The binder covers a patch of the target built from two kinds of surface: acidic loops, and strand and loop positions that offer aromatic side chains. The target is a DUF4352 domain-containing protein from Nocardioides, and the sequence shown may be only one domain of it. The binder is an antibody Fv, a heavy chain (H:) paired with a light chain (L:).

Target sequence: MRVQVDPPEQFTPSSWIERRPGAPMRLRVSVRNGTEEEWNPSQLHLRLASGFAPTEQIFDYEQDVIARPEDRVPAGGSVSFYVGYWVPDAERLSLEVDPGRGYQTTVVATGRQ

Starting binder: VH: EVQLQQSGAELVRPGASVKLSCTASGFTSRYNIIHWVKQRPEQGLEWIGRILIRFSETEYDPSFQGKATITADTSSNTAYLELSSLTSEDTAVYYCTRKKQMEPPVMAYWGQGTSVTVSS VL: DIQMTQSPASLSASVGETVTITCRASGNINNNLAWYQQKQGKSPQLLVYNANNLADGVPSRFSGSGSGTQYSLKINSLQPEDFGSYYCQHYDPSKSFTFGGGTKLEVK

Predicted starting complex, target first:
């Protein structure tokens, strides 16, 4: 399993999204299933830390900001999707990506550490 | 292949209602958002509203509230536009549109349009 | 609530000429602007998004420009297939989707 996380970007939440404290940020996550078996993203867990502050997740389907991919990923396949958060401090971000099934958790630091 | 297939032309009388359909196919996302756009003869484009099919969540331009009702059928990935209390002002071509996945919310895909004629 | 004012409403030009269509927003739209082409009897087609990005398959003679409240579509060396109507659109998922009034481009 290979995980890539692009630098965070600010986006404009759709009118359906209740505004929360912080800047609305999304991160493009790409997962390549380099295994010989199908991967089920239903076990995917992500968590964004912004320094010491908690972050609230955004679900904005017009902006392609989702919880996880819905379709299974075949062996050798790939998927990309956005995850989004209300971010109080964009300078100190780390995203934890856990694919599940005992695959190793990836932590990607973005911004200043 | 991405397609938005709209229902056929309608000839209706004033005061009646009409229900138009738009079926989306060839999209990989299960979060289809369909927009409806009106164009009167020799006139410009007007945004009516949108629906997130999976959750039947809608939003309307204020000028179409009370006139237009947007609904969906998730199992067929179909959006509907119902127009009530028809008048000659409702004679138009109605388009459904959708953005391209992972791109800005611009109207990248357009249905072929449905002509509605309100005739006394 | 953003209003889009498009000008001119109509324009006559000859094949080979260069034309410019403008769109003014009532407030800053941060390049959230698209341009569409509609040939007579056809559905509109996306030409430009994010003010200056050409959509796939659009010829390079089309270009978008502008920022803030002022935006333009330029068509260099007009071709016979370029005649039709053109619309700008502000797309704001937080508020609404607003079209300009359109520009009808006719052969001189």
């Amino acid at each position: 399993m290979r995980v890539q996380v692009d630098p965070p970007e600010q986006f404009t939440p759709s009118s359906w999204i209740e505004r929360r404290p912080g800047a609305p940020m999304r991160l493009r996550v790409s997962v390549r299933n380099g295994t010989e078996e199908e991967w089920n993203p239903s076990q995917l867990h992500l968590r964004l830390a912004s320094g010491f502050a908690p972050t609230e997740q955004i679900f904005d389907y017009e902006q392609d900001v989702i919880a996880r991919p819905e379709d299974r990923v075949p062996a050798g396949g790939s998927v990309s999707f956005y995850v989004g958060y209300w971010v109080p401090d964009a300078e100190r971000l780390s995203l934890e990506v856990d694919p599940g099934r005992g695959y190793q958790t990836t932590v990607v630091a973005t911004g200043r550490q | 292949e991405v397609q938005l297939q709209q229902s056929g032309a309608e000839l209706v009388r004033p005061g009646a209602s009409v229900k138009l359909s738009c079926t989306a196919s060839g999209f990989t996302s299960r979060y289809n958002i369909i927009h409806w756009v009106k164009q009167r003869p020799e006139q410009g484009l007007e945004w009516i509203g949108r629906i997130l099919i999976r959750f039947s969540e809608t939003e309307y331009d204020p000028s179409f509230q009370g006139k237009a009702t947007i609904t969906a059928d998730t199992s067929s990935n179909t959006a509907y536009l119902e127009l009530s209390s028809l008048t000659s002002e409702d004679t138009a071509v109605y388009y459904c549109t959708r953005k391209k996945q992972m791109e800005p919310p611009v109207m990248a895909y357009w249905g072929q349009g449905t002509s509605v004629t309100v005739s006394s | 609530d953003i209003q889009m004012t498009q000008s001119p409403a109509s324009l006559s030009a000859s094949v080979g000429e260069t034309v410019t269509i403008t769109c003014r927003a009532s407030g800053n739209i941060n390049n959230n602007l698209a341009w569409y082409q509609q040939k007579q009897g056809k559905s509109p087609q996306l030409l430009v998004y994010n003010a200056n990005n050409l959509a796939d398959g659009v010829p390079s003679r089309f270009s978008g420009s502008g920022s803030g409240t002022q935006y333009s579509l330029k068509i260099n060396s007009l071709q016979p297939e370029d005649f039709g109507s053109y619309y700008c659109q502000h797309y704001d998922p937080s508020k609404s989707f607003t079209f300009g009034g359109g520009t009808k481009l006719e052969v001189k």

Residues are numbered sequentially along each chain. Every structure here is computed, and the stated effects on binding, however plausible, are predictions rather than measurements.

In the starting model, H:Arg50 pairs with target Glu62 and touches Trp16, while H:Arg30 and H:Arg54 pair with target Glu70. H:Tyr31 and H:Phe55 lie against target Tyr61. H:Met102 reaches target Arg28, Phe81 and Tyr82, and L:Pro93 sits by target Thr12 and Ser14. This starting binder is the first reference.

## Mutant 1: H:R54K + H:F55R

Both positions are in CDR-H2. What happens when the arginine becomes lysine and the phenylalanine becomes arginine?

Result: The mutant is predicted to impair binding severely, so the reference stays. H:Arg54 forms a salt bridge with target Glu70 and H:Phe55 lies against target Tyr61; with the mutations, the model no longer places either side chain reliably. Lysine keeps the positive charge, so the lost aromatic ring at 55 may matter more, though the pair is not separated.

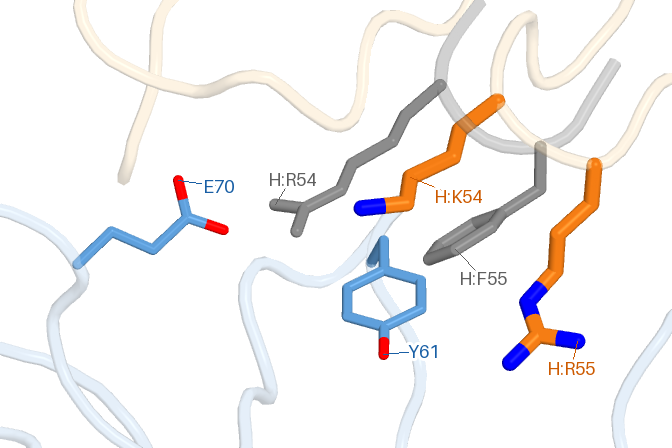
H:R54K and H:F55R near target Tyr61 and Glu70, with old side chains gray, new ones orange and target residues blue. Throughout, dashed lines are the polar contacts of just the one model drawn; only those that persist from model to model count as bonds in the text.

## Mutant 2: H:I33V + H:R50V + H:P105A

One mutation falls in each heavy-chain CDR, and each leaves a small nonpolar side chain. Can the interface spare the originals?

Result: The predicted effect is strongly negative, and the reference is unchanged. H:Ile33 touches target Trp16 and Glu62, H:Arg50 pairs with Glu62 and hydrogen-bonds to Ser15, and H:Pro105 rests on Glu62. The mutant has no dependable modelled arrangement. Valine cannot replace arginine's charge opposite Glu62, a likely contributor among the three.

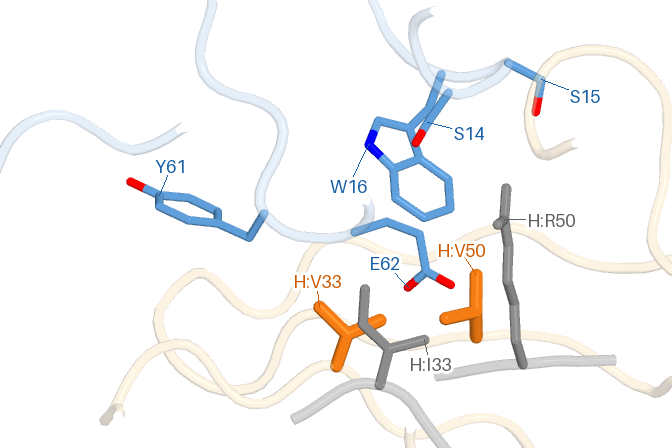
H:R50V and H:I33V near target Ser14, Ser15, Trp16, Tyr61 and Glu62.

## Mutant 3: H:S29R + H:E57K + H:Q101T

These mutations sit in CDR-H1, CDR-H2 and CDR-H3. Do two new positive charges and a smaller polar side chain help?

Result: The mutant is expected to be a stronger binder and becomes the new reference. H:Arg29 comes marginally near target Glu70, H:Lys57 now lies firmly against Trp16, and H:Thr101 stays at the fringe of Asp64, as glutamine did. The backbone of H:Thr58 gains a hydrogen bond to Trp16, while H:Arg30 loses its salt bridge with Asp71. Added positive charge plausibly suits this acidic surface, but the three contributions cannot be divided.

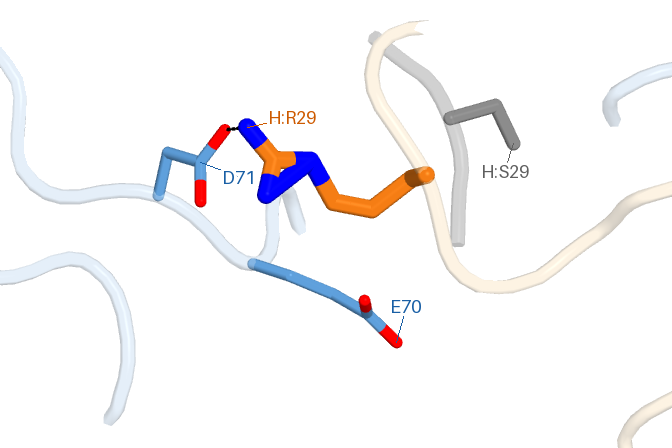
H:S29R near target Glu70 and Asp71.

## Mutant 4: H:M102E + H:P105R + H:V106L

All three mutations are in CDR-H3. Will this loop accept an acid, a base and a larger nonpolar side chain together?

Result: No; binding is predicted to be much weaker, and the reference holds. H:Met102 contacts target Asp64, Phe81 and Tyr82, and its backbone hydrogen-bonds to Asp64. H:Pro105 lies loosely by Glu62 and Gln63, and H:Val106 has no steady contact. None of the replacements is placed with confidence. An acid at 102 would sit poorly beside Asp64, which may be part of the cause.

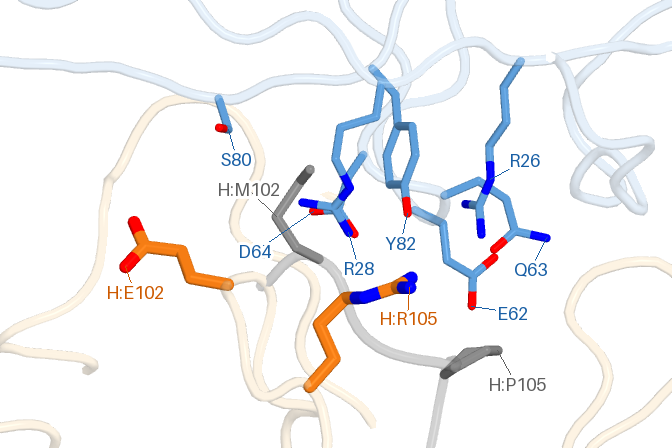
H:M102E and H:P105R, laid onto the earlier design's pose, near target Arg28, Glu62, Asp64 and Tyr82.

## Mutant 5: H:R30K + H:I33M + H:P105E

Two mutations are in CDR-H1 and one is in CDR-H3. Are these substitutions tolerated?

Result: The mutant is expected to be a far weaker binder, and the reference remains. H:Arg30 lies against target Glu70, H:Ile33 against Trp16, Tyr61 and Glu62, and H:Pro105 loosely beside Glu62 and Gln63. The mutant's contacts cannot be read with confidence. Glutamate at 105 brings negative charge towards Glu62, one possible reason; the other two changes are milder in character.

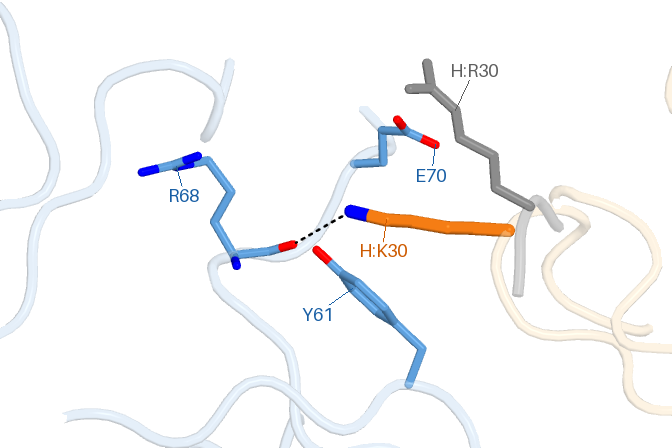
H:R30K near target Tyr61, Arg68 and Glu70.

## Mutant 6: H:Y31V + L:S94I

One mutation is in CDR-H1, the other in CDR-L3. Can nonpolar, branched side chains serve at both places?

Result: The predicted effect is negative and large, so nothing is carried forward. H:Tyr31 lies against target Tyr61 and Ile66, while L:Ser94 only skims residues 12 to 15. Neither new side chain has a trustworthy modelled position. Valine lacks tyrosine's aromatic ring, which may weaken the contact with Tyr61, but the light-chain mutation could also contribute.

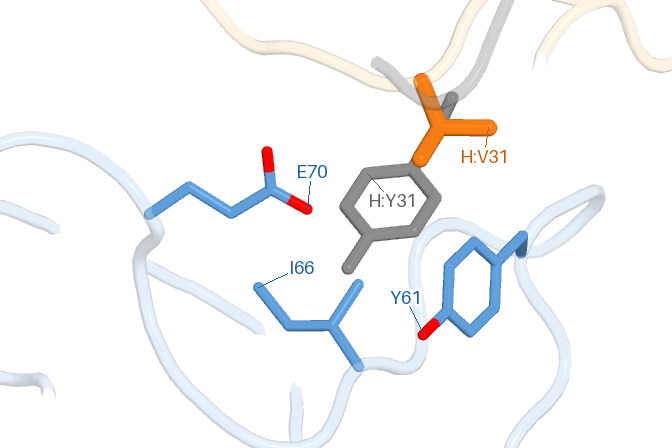
H:Y31V near target Tyr61, Ile66 and Glu70.

## Mutant 7: H:M102N

This single mutation in CDR-H3 swaps a long nonpolar side chain for a short polar one. Does position 102 allow it?

Result: It is predicted to impair binding severely, and the reference stays. H:Met102 touches target Asp64, Phe81 and Tyr82, and the model of the asparagine mutant is too uncertain to show what replaces those contacts. The loss probably reflects a smaller, more polar side chain facing aromatic neighbors. Here the effect belongs to position 102 alone.

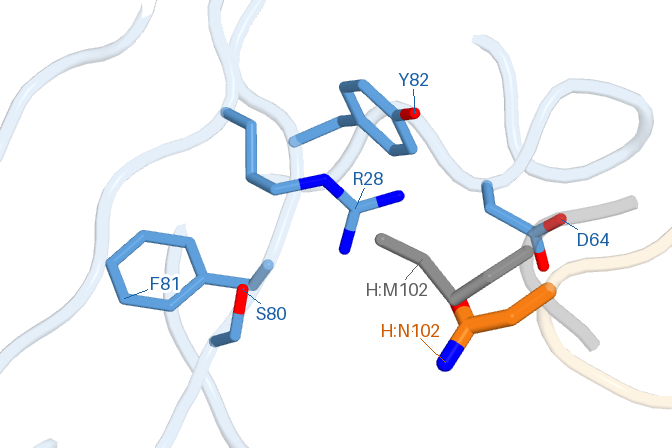
H:M102N near target Arg28, Asp64, Ser80, Phe81 and Tyr82.

## Mutant 8: H:E103Q

Next door in CDR-H3, glutamate becomes glutamine, similar in size but uncharged. Does the charge matter?

Result: The mutant is predicted to improve binding and becomes the reference. Residue 103 stays only marginally near target Asp64 before and after. Elsewhere, H:His35 gains a hydrogen bond to Glu62 and H:Met102 a contact with Ser80. Removing a negative charge near Asp64 probably eases repulsion.

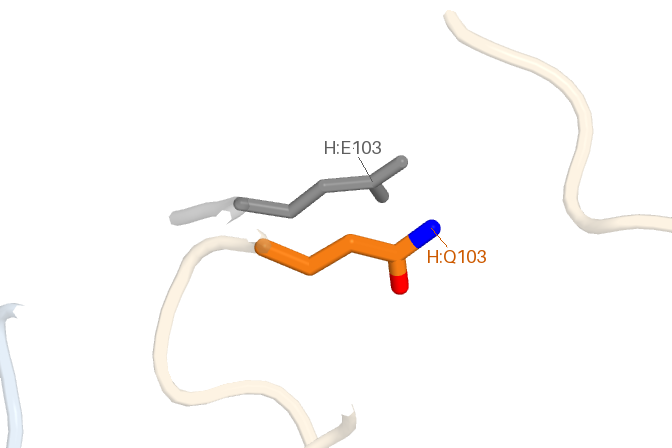
H:E103Q, with no target residue close enough to be drawn.

## Mutant 9: H:Y31E + H:K57R

CDR-H1 receives an acid, and CDR-H2 trades one positive side chain for another. What is the net effect?

Result: This mutant is expected to be a weaker binder, by a clear but not extreme margin, and the reference is kept. H:Tyr31 lies against target Tyr61, Ile66 and Glu70; H:Glu31 keeps only Tyr61 and sits near Glu70 with the same charge. H:Arg57 still covers Trp16, but the backbone hydrogen bond from H:Thr58 disappears. Repulsion at Glu70 is the likeliest reason, though the mutations are not isolated.

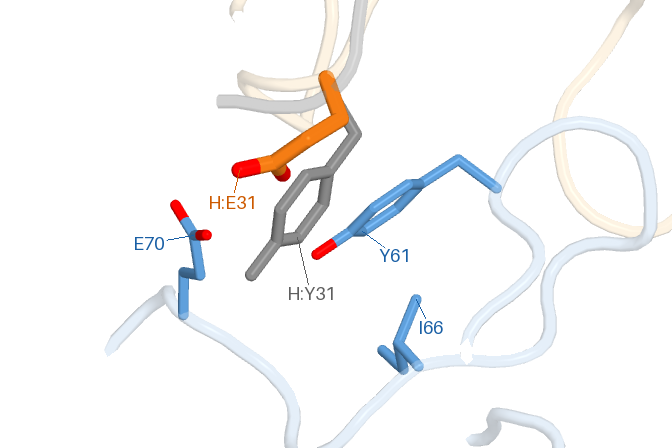
H:Y31E near target Tyr61, Ile66 and Glu70.

## Mutant 10: H:M102F + L:S94T

CDR-H3 gains an aromatic ring where methionine was, and CDR-L3 a slightly larger polar side chain. Is the ring a good substitute?

Result: Binding is predicted to be much weaker, and the reference is unchanged. H:Phe102 keeps target Arg28, Phe81 and Tyr82, along with the backbone hydrogen bond to Asp64, but loses side-chain contact with Asp64 and Ser80. L:Thr94 stays at the edge of the target, as serine did. H:Glu59 gains Trp16 while H:Thr58 loses its bond there. The rigid ring may fit less well than flexible methionine, but these modest shifts do not fully explain so large a drop.

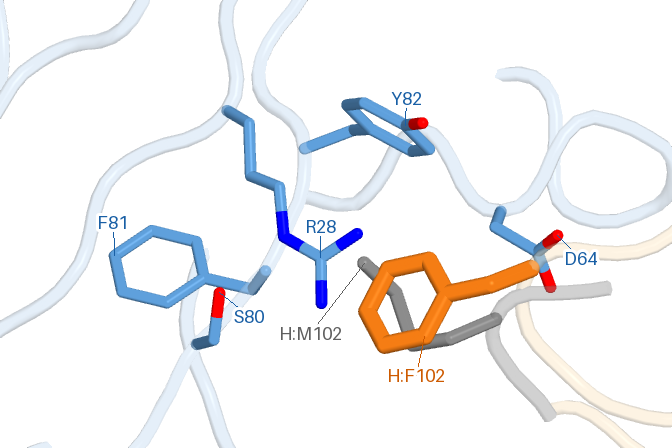
H:M102F near target Arg28, Asp64, Ser80, Phe81 and Tyr82.

## Mutant 11: H:P105L + H:M107F

Both CDR-H3 mutations introduce sizeable nonpolar side chains. Do they help?

Result: The predicted effect is positive, and this mutant is the new reference. Residue 105 rests on target Glu62 before and after, and residue 107 has no steady target contact in either form. L:Pro93 gains Gln63, while H:Lys99 gives up its contact with Glu62. The contacts do not clearly explain the gain, nor show which mutation brings it.

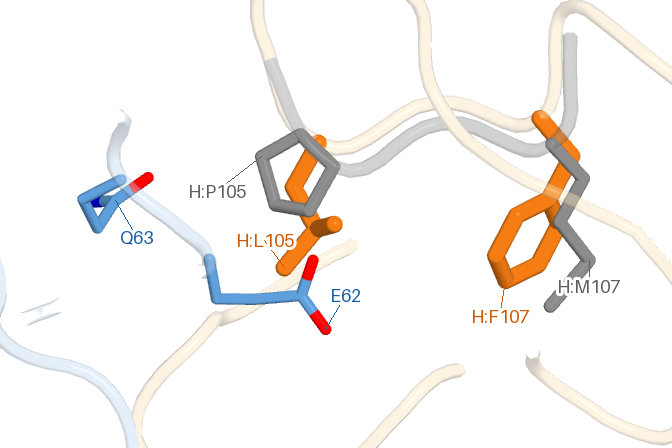
H:P105L and H:M107F near target Glu62 and Gln63.

## Mutant 12: H:I51E + L:S94W

CDR-H2 takes on an acid, and CDR-L3 a large aromatic side chain. Can both be accommodated?

Result: They are predicted to impair binding severely, leaving the reference in place. H:Ile51 only grazes target Trp16, and L:Ser94 lies loosely along residues 12 to 15; the mutant's own contacts are unreliable. Tryptophan is far bulkier than serine and may crowd this edge, but the acid at 51 could be equally to blame.

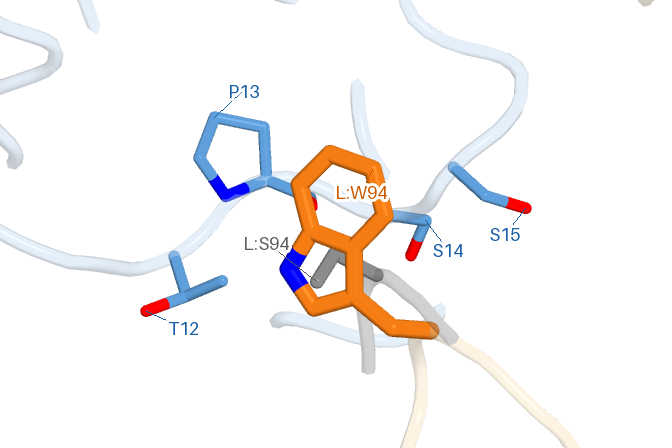
L:S94W near target Thr12, Pro13, Ser14 and Ser15.

## Mutant 13: H:R54T + H:L105Y

A charged side chain in CDR-H2 becomes small and polar, and a leucine in CDR-H3 becomes tyrosine. Which way does binding go?

Result: It goes down sharply in the prediction, and the reference stands. H:Thr54 loses the salt bridge with target Glu70. H:Tyr105 still lies against Glu62 and adds a hydrogen bond to it, yet H:Tyr31 loses Ile66, H:Ile33 loses Trp16 and H:His35 loses its bond to Glu62. The missing charge at 54 may contribute, but the wider losses cannot be assigned to either mutation.

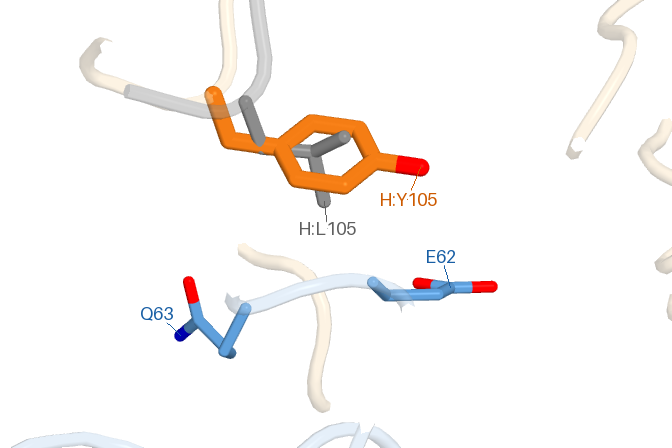
H:L105Y near target Glu62 and Gln63.

## Mutant 14: H:T28E + H:R29S + H:V106A

Two mutations fall in CDR-H1 and one in CDR-H3. How much do these positions matter?

Result: The predicted effect is neutral, so the reference is retained. H:Glu28 comes marginally near target Asp71, H:Ser29 loses arginine's light contact with Glu70 and Asp71, and residue 106 has no steady contact in either form. With so little contact at stake, a small net change is unsurprising.

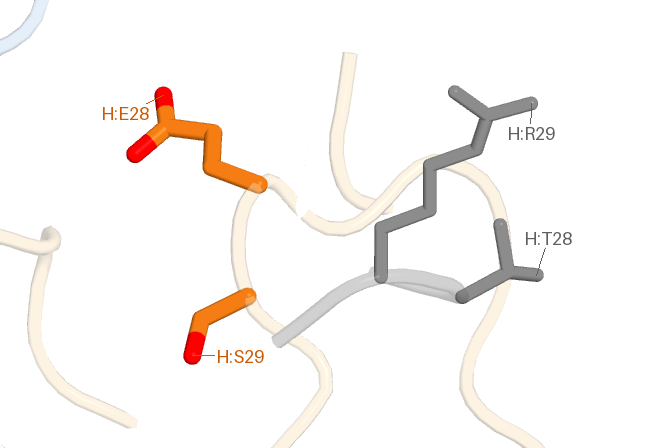
H:T28E and H:R29S, with the old binder laid onto the new pose and no target residue close enough to be drawn.

## Mutant 15: H:I33T + H:R54L

CDR-H1 gives up a nonpolar side chain for a smaller polar one, while CDR-H2 gives up a charge. Do the two losses add up?

Result: Binding is predicted to be essentially unchanged, and the reference is not replaced. H:Thr33 keeps target Glu62 but loses Trp16 and Tyr61, and H:Leu54 loses the salt bridge with Glu70. Meanwhile H:Arg29 forms a salt bridge with Asp64, H:Leu105 gains Gln63 and L:Pro93 loses Ser14. The new charge pairing may offset the one that is lost.

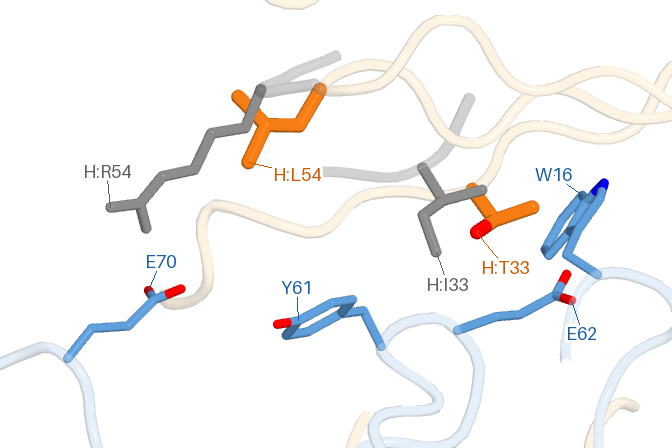
H:I33T and H:R54L near target Trp16, Tyr61, Glu62 and Glu70.

## Mutant 16: H:R29S

This CDR-H1 mutation removes one positive charge by itself. Is that charge needed?

Result: Apparently not; the predicted effect is flat, and the reference stays. H:Arg29 only lightly touches target Glu70 and Asp71, and H:Ser29 still comes near Glu70. H:Tyr31 loses its contact with Ile66. An arginine at the margin of the interface probably has little to contribute.

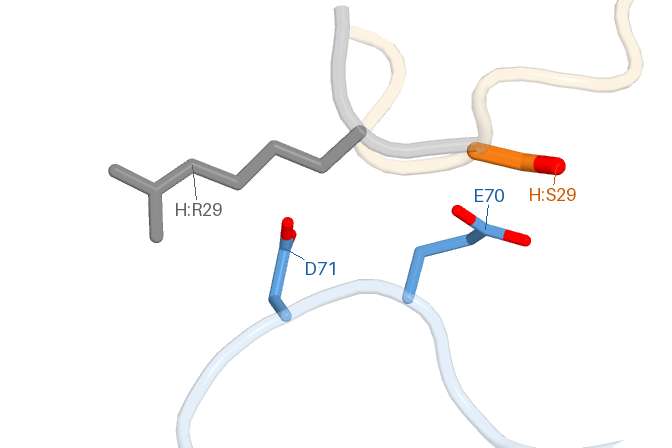
H:R29S near target Glu70 and Asp71.

## Mutant 17: H:R50E

A single mutation in CDR-H2 reverses a charge. How does the interface respond?

Result: The mutant is expected to be a far weaker binder, and the reference is kept. H:Arg50 forms a salt bridge with target Glu62, hydrogen-bonds to Ser15 and lies against Trp16; the mutant's contacts are not confidently modelled. Glutamate would put like charge opposite Glu62, the probable cause.

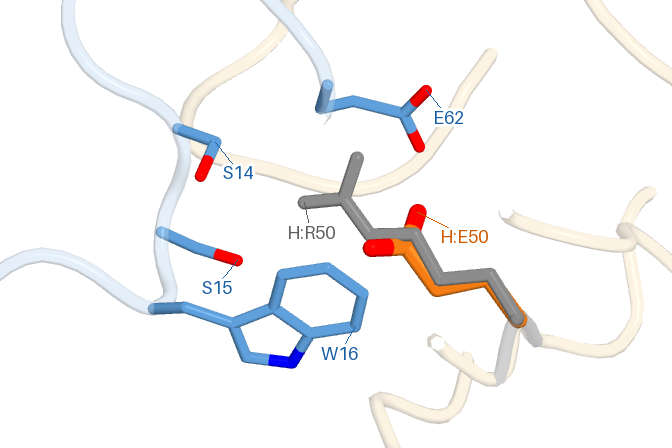
H:R50E, laid onto the earlier design's pose, near target Ser14, Ser15, Trp16 and Glu62.

## The best design and what this target wants

The overall best is the mutant carrying H:S29R, H:E57K, H:Q101T, H:E103Q, H:P105L and H:M107F. It is predicted to bind far better than the starting binder, with moderate confidence in its modelled interface.

Final binder: VH: EVQLQQSGAELVRPGASVKLSCTASGFTRRYNIIHWVKQRPEQGLEWIGRILIRFSKTEYDPSFQGKATITADTSSNTAYLELSSLTSEDTAVYYCTRKKTMQPLVFAYWGQGTSVTVSS VL: DIQMTQSPASLSASVGETVTITCRASGNINNNLAWYQQKQGKSPQLLVYNANNLADGVPSRFSGSGSGTQYSLKINSLQPEDFGSYYCQHYDPSKSFTFGGGTKLEVK

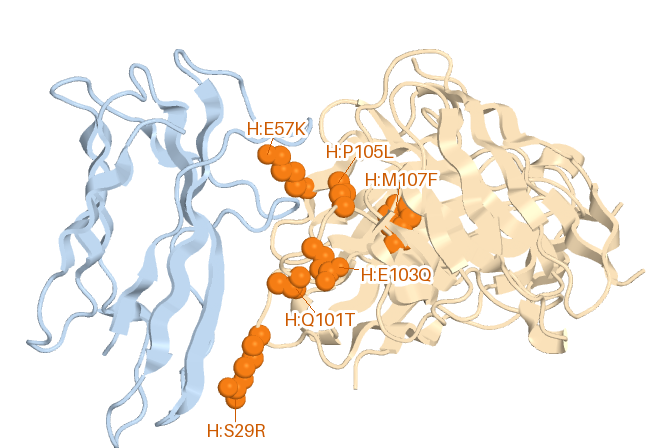
The whole final complex, target pale blue and binder pale orange, with the side chains that differ from the start as orange spheres.

The predictions favor a positive side chain at H:50, facing target Glu62: reversing its charge alone is very costly, and valine fails too, though in company. At H:102 they favor methionine against target Arg28, Phe81 and Tyr82. Asparagine fails alone, while glutamate and phenylalanine fail only alongside other mutations. At H:31 an aromatic side chain beside target Tyr61 looks best, with valine and glutamate both losing in combinations.

Near target Asp64, a neutral side chain at H:103 is preferred to an acid, a result that stands on a single mutation. Lysine at H:57, against Trp16, and leucine at H:105, against Glu62, belong to improving groups, so their own shares are unknown.

Other positions look more forgiving. Serine replaces H:Arg29 at no predicted cost. Losing the charge at H:54 is neutral in one pair and accompanies a large loss in another, so its value stays unsettled, as does that of H:Ile33.

What to avoid, above all, is new negative charge facing Glu62, Asp64 or Glu70. Large or branched side chains at L:94 also look risky, though none is tested alone.